Target, bacterial ribose-5-phosphate isomerase B: MIIYIGSDHGGYELKQILMERLKEMGVACVDVGADSTDIVRYPYYAANVAEAVADGRADRGILICSTGIGMSIMANRFRGIRASLCTDTYMAKMTRRHNDSNVLCLGGKITGEFEAVDILETWIRESYEGGRHDISLDLITEAERKLCCEEIPQQEKLFHGERK

Starting binder, a nanobody (VHH): QVQLQESGGGLVQPGGSLRLSCAASGLTFSDYGMSWYRQAPGKERELVATTGSVFGITQYADSVKGRFTISRDNAKNTVSLQMNSLKPEDTAVYYCNLGRRVGRTVEAYWGQGTQVTVSS

The site centred on a target helix bearing Ala47, Asn48, Glu51, Ala54 and Asp55, and on the following loop at Gly56 and Arg57. The binder engaged it mainly through its CDR2 and CDR3 loops. Residues are numbered sequentially along each chain, not by an antibody scheme. All structures and binding effects described here were computed, and none was measured.

## Mutant 1: positions 30, 55 and 99

The binder received asparagine in place of Ser30, tryptophan in place of Phe55 and serine in place of Gly99. Ser30 (CDR1) had no lasting contact, Phe55 (CDR2) lay against target Pro43, Tyr44, Ala47 and Met74, and Gly99 (CDR3) grazed target Ala54 and Asp55. Predicted affinity sank below that of the parent sequence, the best design so far, which was kept.

Asn30 stayed unengaged, Trp55 lost target Pro43, and Ser99 hydrogen-bonded to the backbone of target Asp55. The binder shifted and lost bonds to target Asn48 and Arg82. The larger ring may have fitted poorly, but no change was isolated.

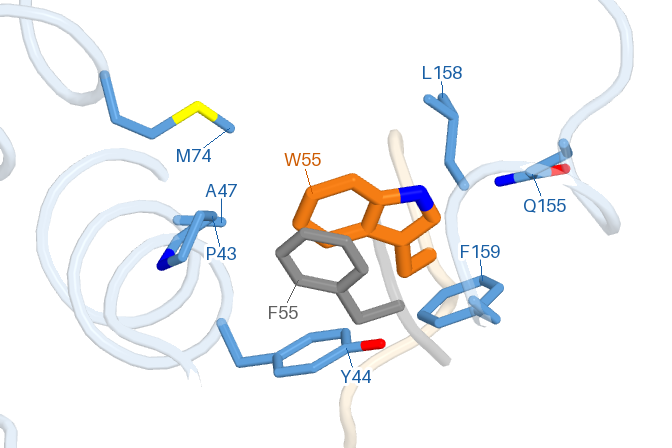
Tryptophan in place of Phe55 near target Pro43, Tyr44, Ala47 and Met74, with the old side chain gray, the new one orange and target residues blue. Only one of the repeated predictions is pictured each time, with dashes for its possible hydrogen bonds; the text counts only contacts that most of the models share.

## Mutant 2: position 50

This mutant carried glutamine in place of Thr50, a CDR2 residue that touched and hydrogen-bonded to target Arg57. It was classified as affinity-reducing in the prediction and was dropped.

Gln50 kept both interactions, and binder Ile57 gained contact with target Tyr44. The contacts did not explain the decline.

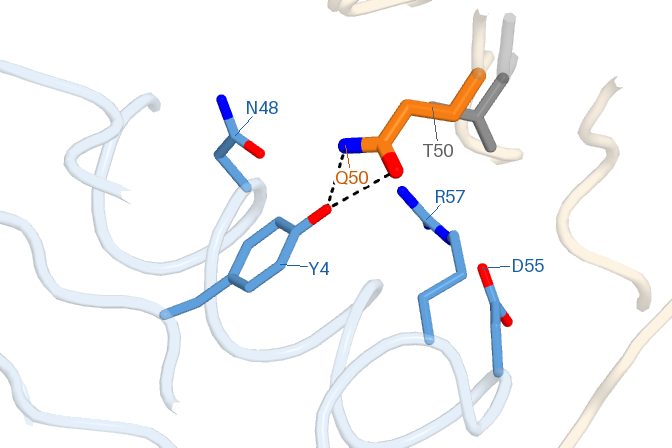
Glutamine in place of Thr50 near target Tyr4, Asp55 and Arg57.

## Mutant 3: positions 99, 100 and 106

CDR3 received arginine in place of Gly99, alanine in place of Arg100 and alanine in place of Val106. Gly99 and Arg100 had only brushed target Ala54 and Asp55, while Val106 rested on target Gly56. In predicted binding, the mutant was far inferior to the parent sequence and was discarded.

No reliable bound arrangement emerged. Trimming two side chains while enlarging a glycine may have disturbed the loop.

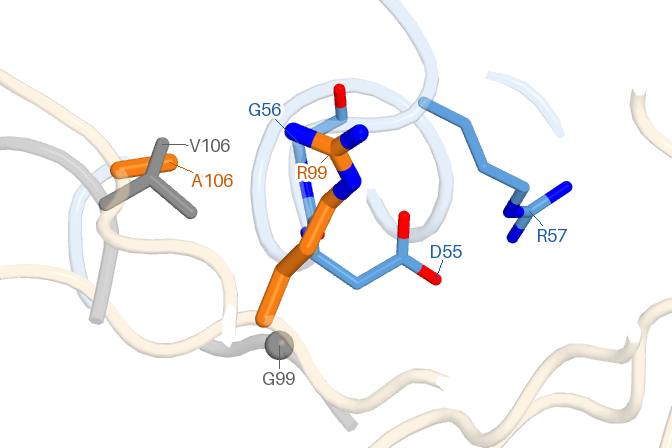
Alanine in place of Val106 and arginine in place of Gly99, laid onto the parent's pose near target Asp55, Gly56 and Arg57.

## Mutant 4: position 99

Arginine in place of Gly99, at the edge of target Ala54 and Asp55, was next tested alone. The binder was expected to attach about as firmly as before, and the parent sequence stayed.

Arg99 lay against target Gly56 and Arg57. The binder shifted, gaining CDR2 backbone bonds to target Glu51 and Asp55 but losing other packing on Arg57 and Pro43. These effects probably offset each other, so the previous mutant's large decline appeared to require one or both alanines.

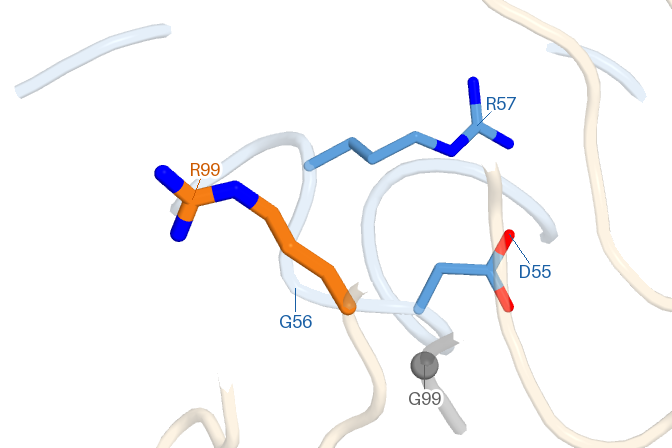
Arginine in place of Gly99 near target Asp55, Gly56 and Arg57.

## Mutant 5: position 100

The change was histidine in place of Arg100, which had only marginal contact with target Ala54 and Asp55. It was predicted to stabilize the complex, and this mutant became the parent sequence.

His100 was just as peripheral. Binder Ile57 gained contact with target Tyr44, while binder Val54 lost its backbone bond to target Glu51. The contacts offered no clear explanation, although a shorter, mostly neutral side chain might have suited the loop's shape.

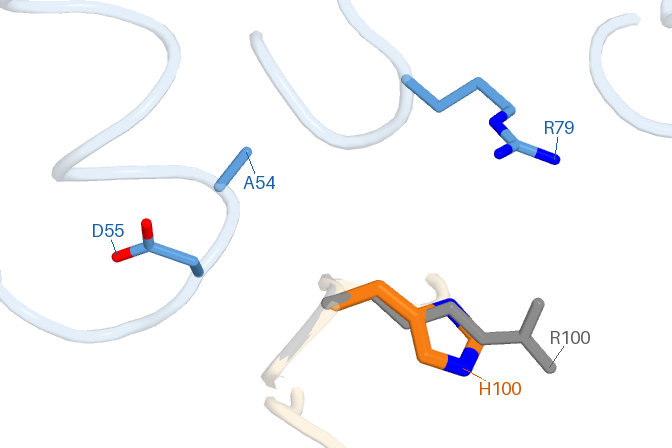
Histidine in place of Arg100 near target Ala54, Asp55 and Arg79.

## Mutant 6: positions 59, 101 and 104

The binder received leucine in place of Gln59, serine in place of Arg101 and leucine in place of Arg104. Gln59 (CDR2) had hydrogen-bonded to target Asn48. In CDR3, Arg101 had bonded to the backbone of target Val53 and Ala54, and Arg104 had formed a salt bridge with target Asp100 while touching Tyr128 and Leu137. Predicted affinity fell far below that of the parent sequence, which was retained.

The mutant could not be placed on the target with confidence. Leucine side chains cannot hydrogen-bond and serine lacks arginine's reach, so several polar anchors were probably lost together.

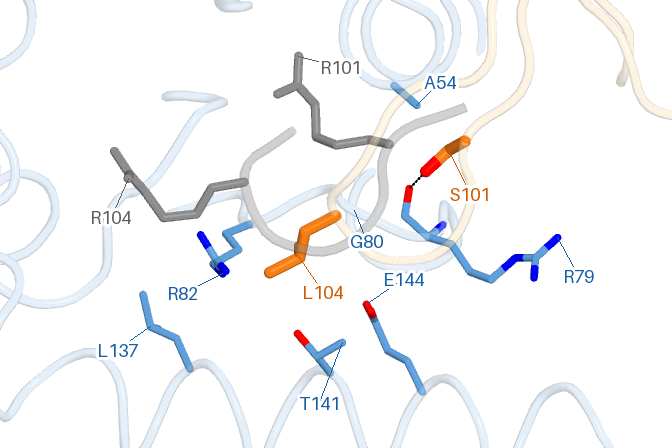
Serine in place of Arg101 and leucine in place of Arg104 near target Ala54, Gly80, Arg82 and Leu137.

## Mutant 7: position 55

This mutant had leucine in place of Phe55, whose ring occupied the patch formed by target Pro43, Tyr44, Ala47 and Met74. The prediction classed it as affinity-reducing, and it was not kept.

The binder shifted, and Leu55 touched target Ala47, Glu51, Leu158 and Phe159, bonding to Glu51 through its backbone. CDR2 gained bonds to target Asp55, but framework Leu47 left target Arg57. Phenylalanine probably filled the original patch better than the smaller leucine could.

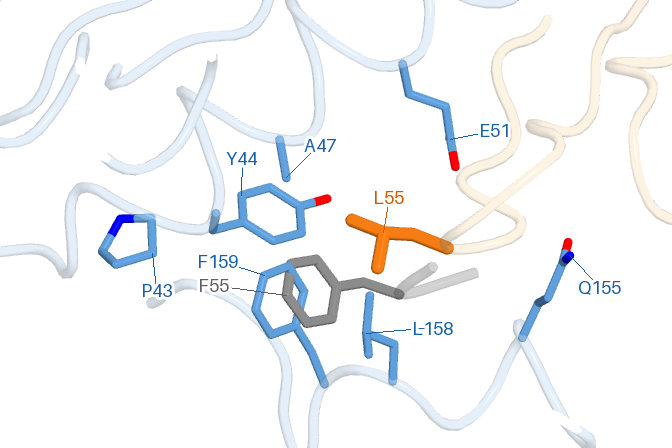
Leucine in place of Phe55 near target Pro43, Tyr44, Ala47, Glu51 and Leu158.

## Mutant 8: positions 55, 99 and 100

Leucine in place of Phe55 was combined with serine in place of Gly99 and arginine in place of His100. The ring had covered the target's Tyr44 patch, and the other two residues had skirted target Ala54 and Asp55. Modelled binding was about on par with the parent sequence, which remained unchanged.

In a shifted pose, Leu55 bonded through its backbone to target Glu51, while Ser99 and Arg100 both bonded to the backbone of target Asp55. These bonds may have compensated for the missing ring.

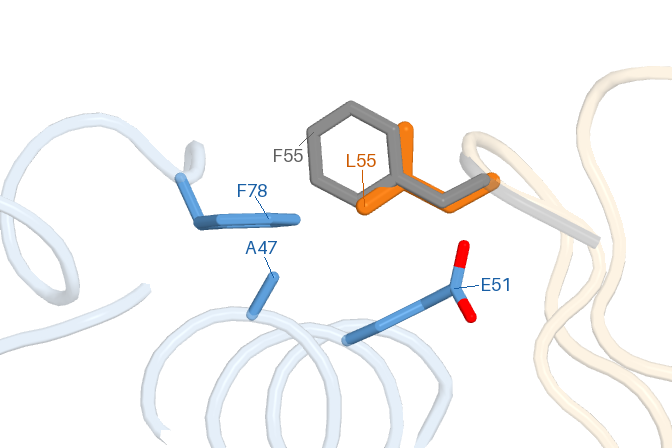
Leucine in place of Phe55, with the old binder laid onto the new pose, near target Ala47, Glu51 and Phe78.

## Mutant 9: position 50

The binder carried aspartate in place of Thr50, which in this parent sequence simply rested against target Arg57. It was predicted to attach less firmly, and the change was dropped.

Asp50 formed a salt bridge with target Arg57 and a hydrogen bond to Tyr4. However, binder Leu47, Gly103 and Arg104 lost their respective contacts with target Arg57, Arg82 and Asp100. The new ion pair may not have repaid those losses and the cost of removing water from a carboxylate.

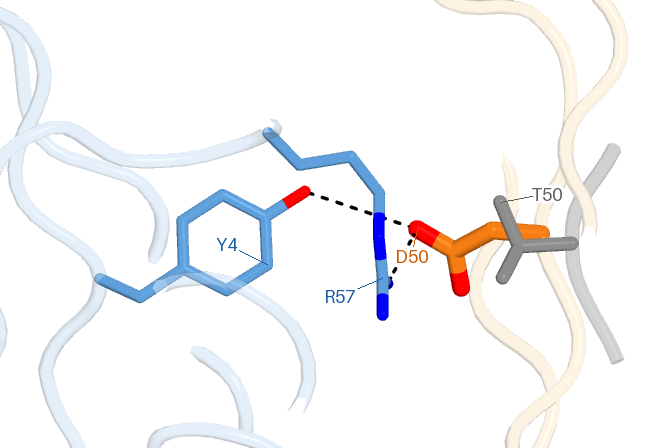
Aspartate in place of Thr50 near target Tyr4 and Arg57.

## Mutant 10: positions 30, 31 and 32

CDR1 received aspartate in place of Ser30, isoleucine in place of Asp31 and phenylalanine in place of Tyr32. Of the old residues, only Tyr32 reached the target, lightly, at Arg79. The predicted stability of the complex was essentially unchanged, and the parent sequence stayed.

None of the new residues held a contact, although binder Val54 regained its backbone bond to target Glu51. CDR1 probably lay too far out in this pose to matter much.

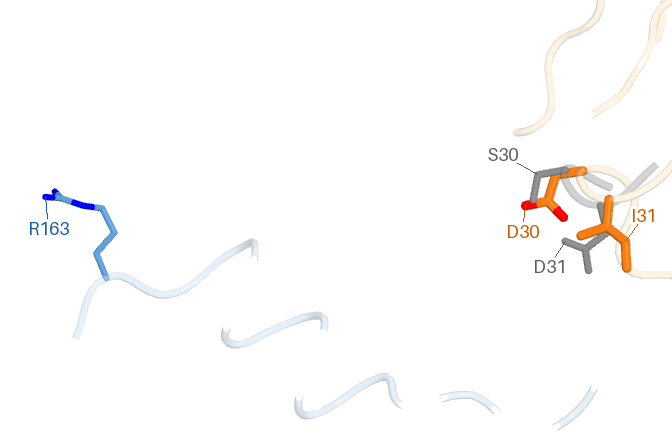
Aspartate in place of Ser30 and isoleucine in place of Asp31, shown with target Arg163.

## Mutant 11: position 50

Glutamine in place of Thr50, the residue lying against target Arg57, was tested again, now alongside His100. Predicted affinity stayed about level with the parent sequence, and the change was not adopted.

Gln50 kept the Arg57 contact. Binder Gly33 and Ser53 gained bonds to target Glu51, while binder Val54 left target Phe78. Comparison with mutant 2 suggested that glutamine's effect depended on the surrounding sequence.

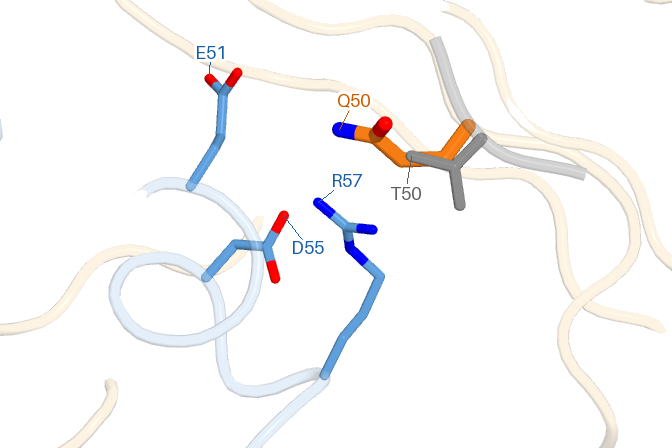
Glutamine in place of Thr50 near target Glu51, Asp55 and Arg57.

## Mutant 12: positions 99, 104 and 106

The changes were alanine in place of Gly99, tryptophan in place of Arg104 and isoleucine in place of Val106. Gly99 had grazed target Ala54 and Asp55, Arg104 had paired with target Asp100, and Val106 had sat on target Gly56. The mutant was classified as affinity-reducing in the model and was set aside.

Ala99 touched target Asp55, and Ile106 kept only faint contact. Trp104 lay against target Tyr128, Asp134 and Leu137 and hydrogen-bonded to Asp138, but could not form a salt bridge. Losing a positive charge on this acidic surface was one possible cause, as was the loss of binder Gly103's bond to target Arg82.

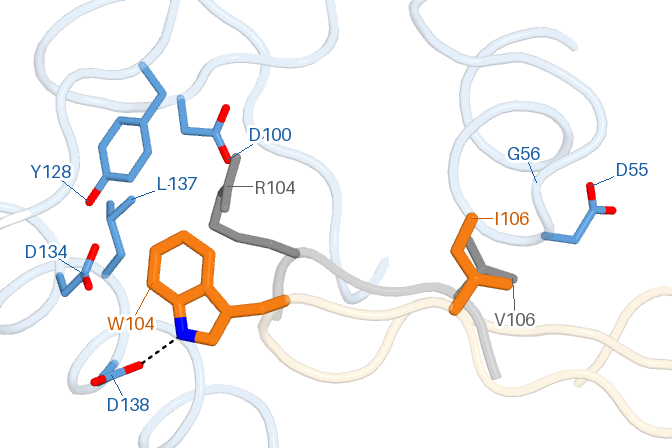
Tryptophan in place of Arg104 and isoleucine in place of Val106 near target Gly56, Asp100, Tyr128, Asp134 and Asp138.

## Mutant 13: position 103

CDR3 received glutamate in place of Gly103, whose backbone had hydrogen-bonded to target Arg82. The change made the binder far inferior to the parent sequence in predicted binding and was rejected.

Glu103 touched target Thr141, and the Arg82 bond disappeared. Binder Arg104 left target Asp100 and Tyr128 and paired with Asp138. The loop may have needed a backbone shape that glycine adopts easily, or may have tolerated a negative charge poorly near the target's aspartates.

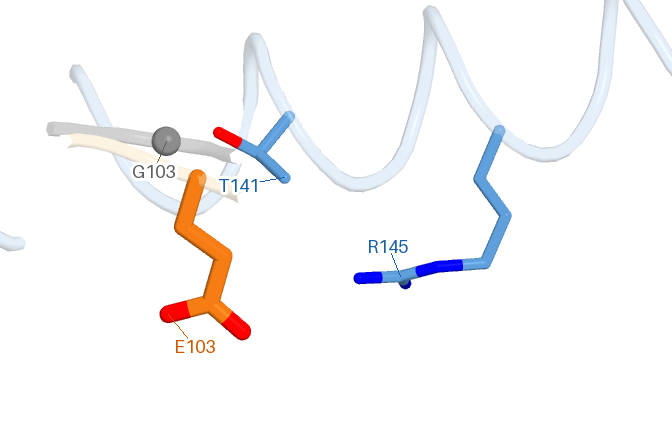
Glutamate in place of Gly103 near target Thr141 and Arg145.

## Mutant 14: positions 30, 54 and 99

The binder received aspartate in place of Ser30, isoleucine in place of Val54 and threonine in place of Gly99. Ser30 had been unengaged, Val54 (CDR2) had touched target Phe78, and Gly99 had brushed target Ala54 and Asp55. The mutant was predicted to attach more firmly and became the parent sequence.

The pose shifted. Asp30 reached target Gln154, and Ile54 lay against target Glu51 and bonded to it through the backbone. Thr99 hydrogen-bonded to the backbone of target Asp55 and touched Gly56. Binder Thr50 regained its bond to target Arg57, and binder Leu47 moved onto target Val30. The gain probably reflected this overall repositioning and could not be credited to one change.

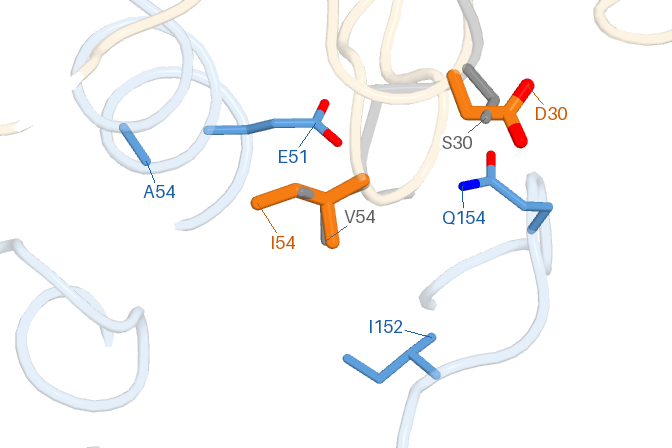
Isoleucine in place of Val54 and aspartate in place of Ser30, with the old binder laid onto the new pose, near target Glu51, Ile152 and Gln154.

## Mutant 15: position 55

Leucine in place of Phe55 was tested in the new parent sequence. Here the ring lay against target Phe78, Ile152 and Leu158, and the residue's backbone bonded to target Glu51. The change left the modelled complex about as stable as before and was not retained.

Leu55 kept the Glu51 bond and the Phe78 contact but lost the rest of the packing. The ring thus seemed less important here than on the Tyr44 patch it had occupied before.

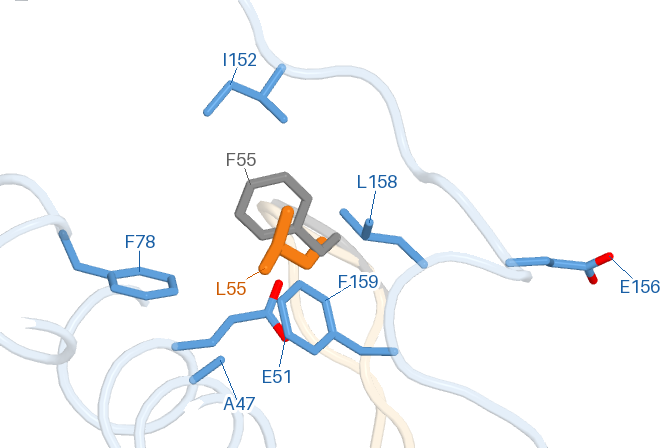
Leucine in place of Phe55 near target Glu51, Phe78, Ile152 and Leu158.

## Mutant 16: position 54

This mutant carried leucine in place of Ile54, which touched target Glu51 and bonded to it through the backbone. Predicted affinity remained roughly level with the parent sequence, which was kept.

Leu54 preserved the bond and packed against target Ile152 instead. The two isomers probably offered a similar nonpolar surface.

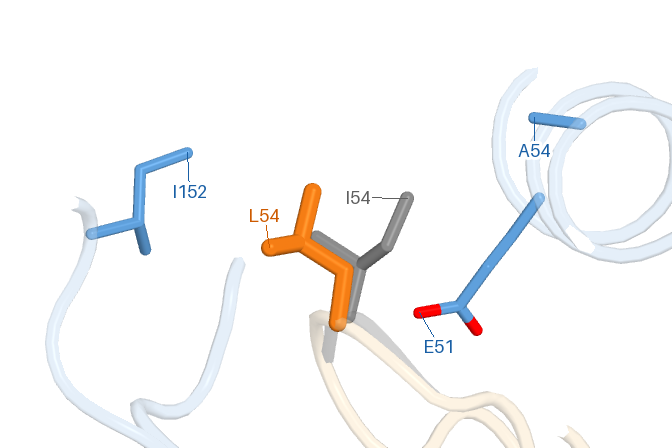
Leucine in place of Ile54 near target Glu51, Ala54 and Ile152.

## The resulting design

The best design was mutant 14, carrying Asp30, Ile54, Thr99 and His100. Its predicted binding was far better than that of the starting binder, although its interface was modelled with only moderate confidence.

Final sequence: QVQLQESGGGLVQPGGSLRLSCAASGLTFDDYGMSWYRQAPGKERELVATTGSIFGITQYADSVKGRFTISRDNAKNTVSLQMNSLKPEDTAVYYCNLTHRVGRTVEAYWGQGTQVTVSS

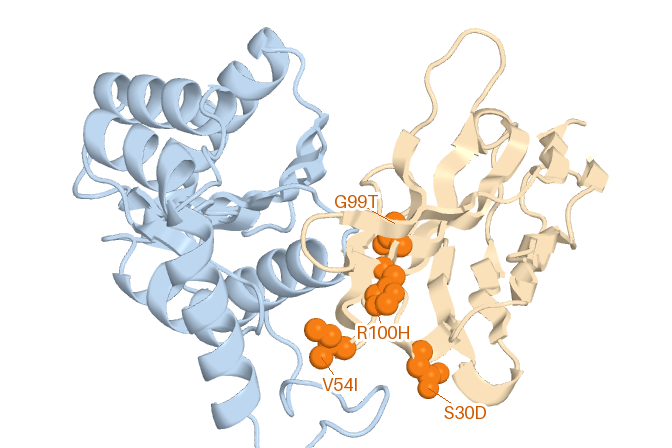
The final complex, with the target pale blue, the binder pale orange and the side chains that differ from the start as orange spheres.

The predictions favored a binder that gripped the target's Glu51 and Asp55 with hydrogen bonds. The backbone of binder residues 54 to 57 engaged Glu51, while binder Ser53 and Thr99 engaged Asp55. Binder Thr50 bonded to target Arg57, and binder Gln59 to target Asn48 and Asp31. Nonpolar side chains suited binder positions 54 and 55, with isoleucine or leucine serving at the first, and phenylalanine holding up more consistently than leucine at the second.

In CDR3, the predictions favored histidine over arginine at position 100 and glycine over glutamate at 103. With support only from combined changes, they also favored threonine at 99, valine at 106 against target Gly56, and arginine at both 101 and 104, the first reaching the target's backbone and the second pairing with target Asp134. They argued against an acidic residue at binder position 50 or 103, even where a new salt bridge formed, and against removing several long polar side chains at once.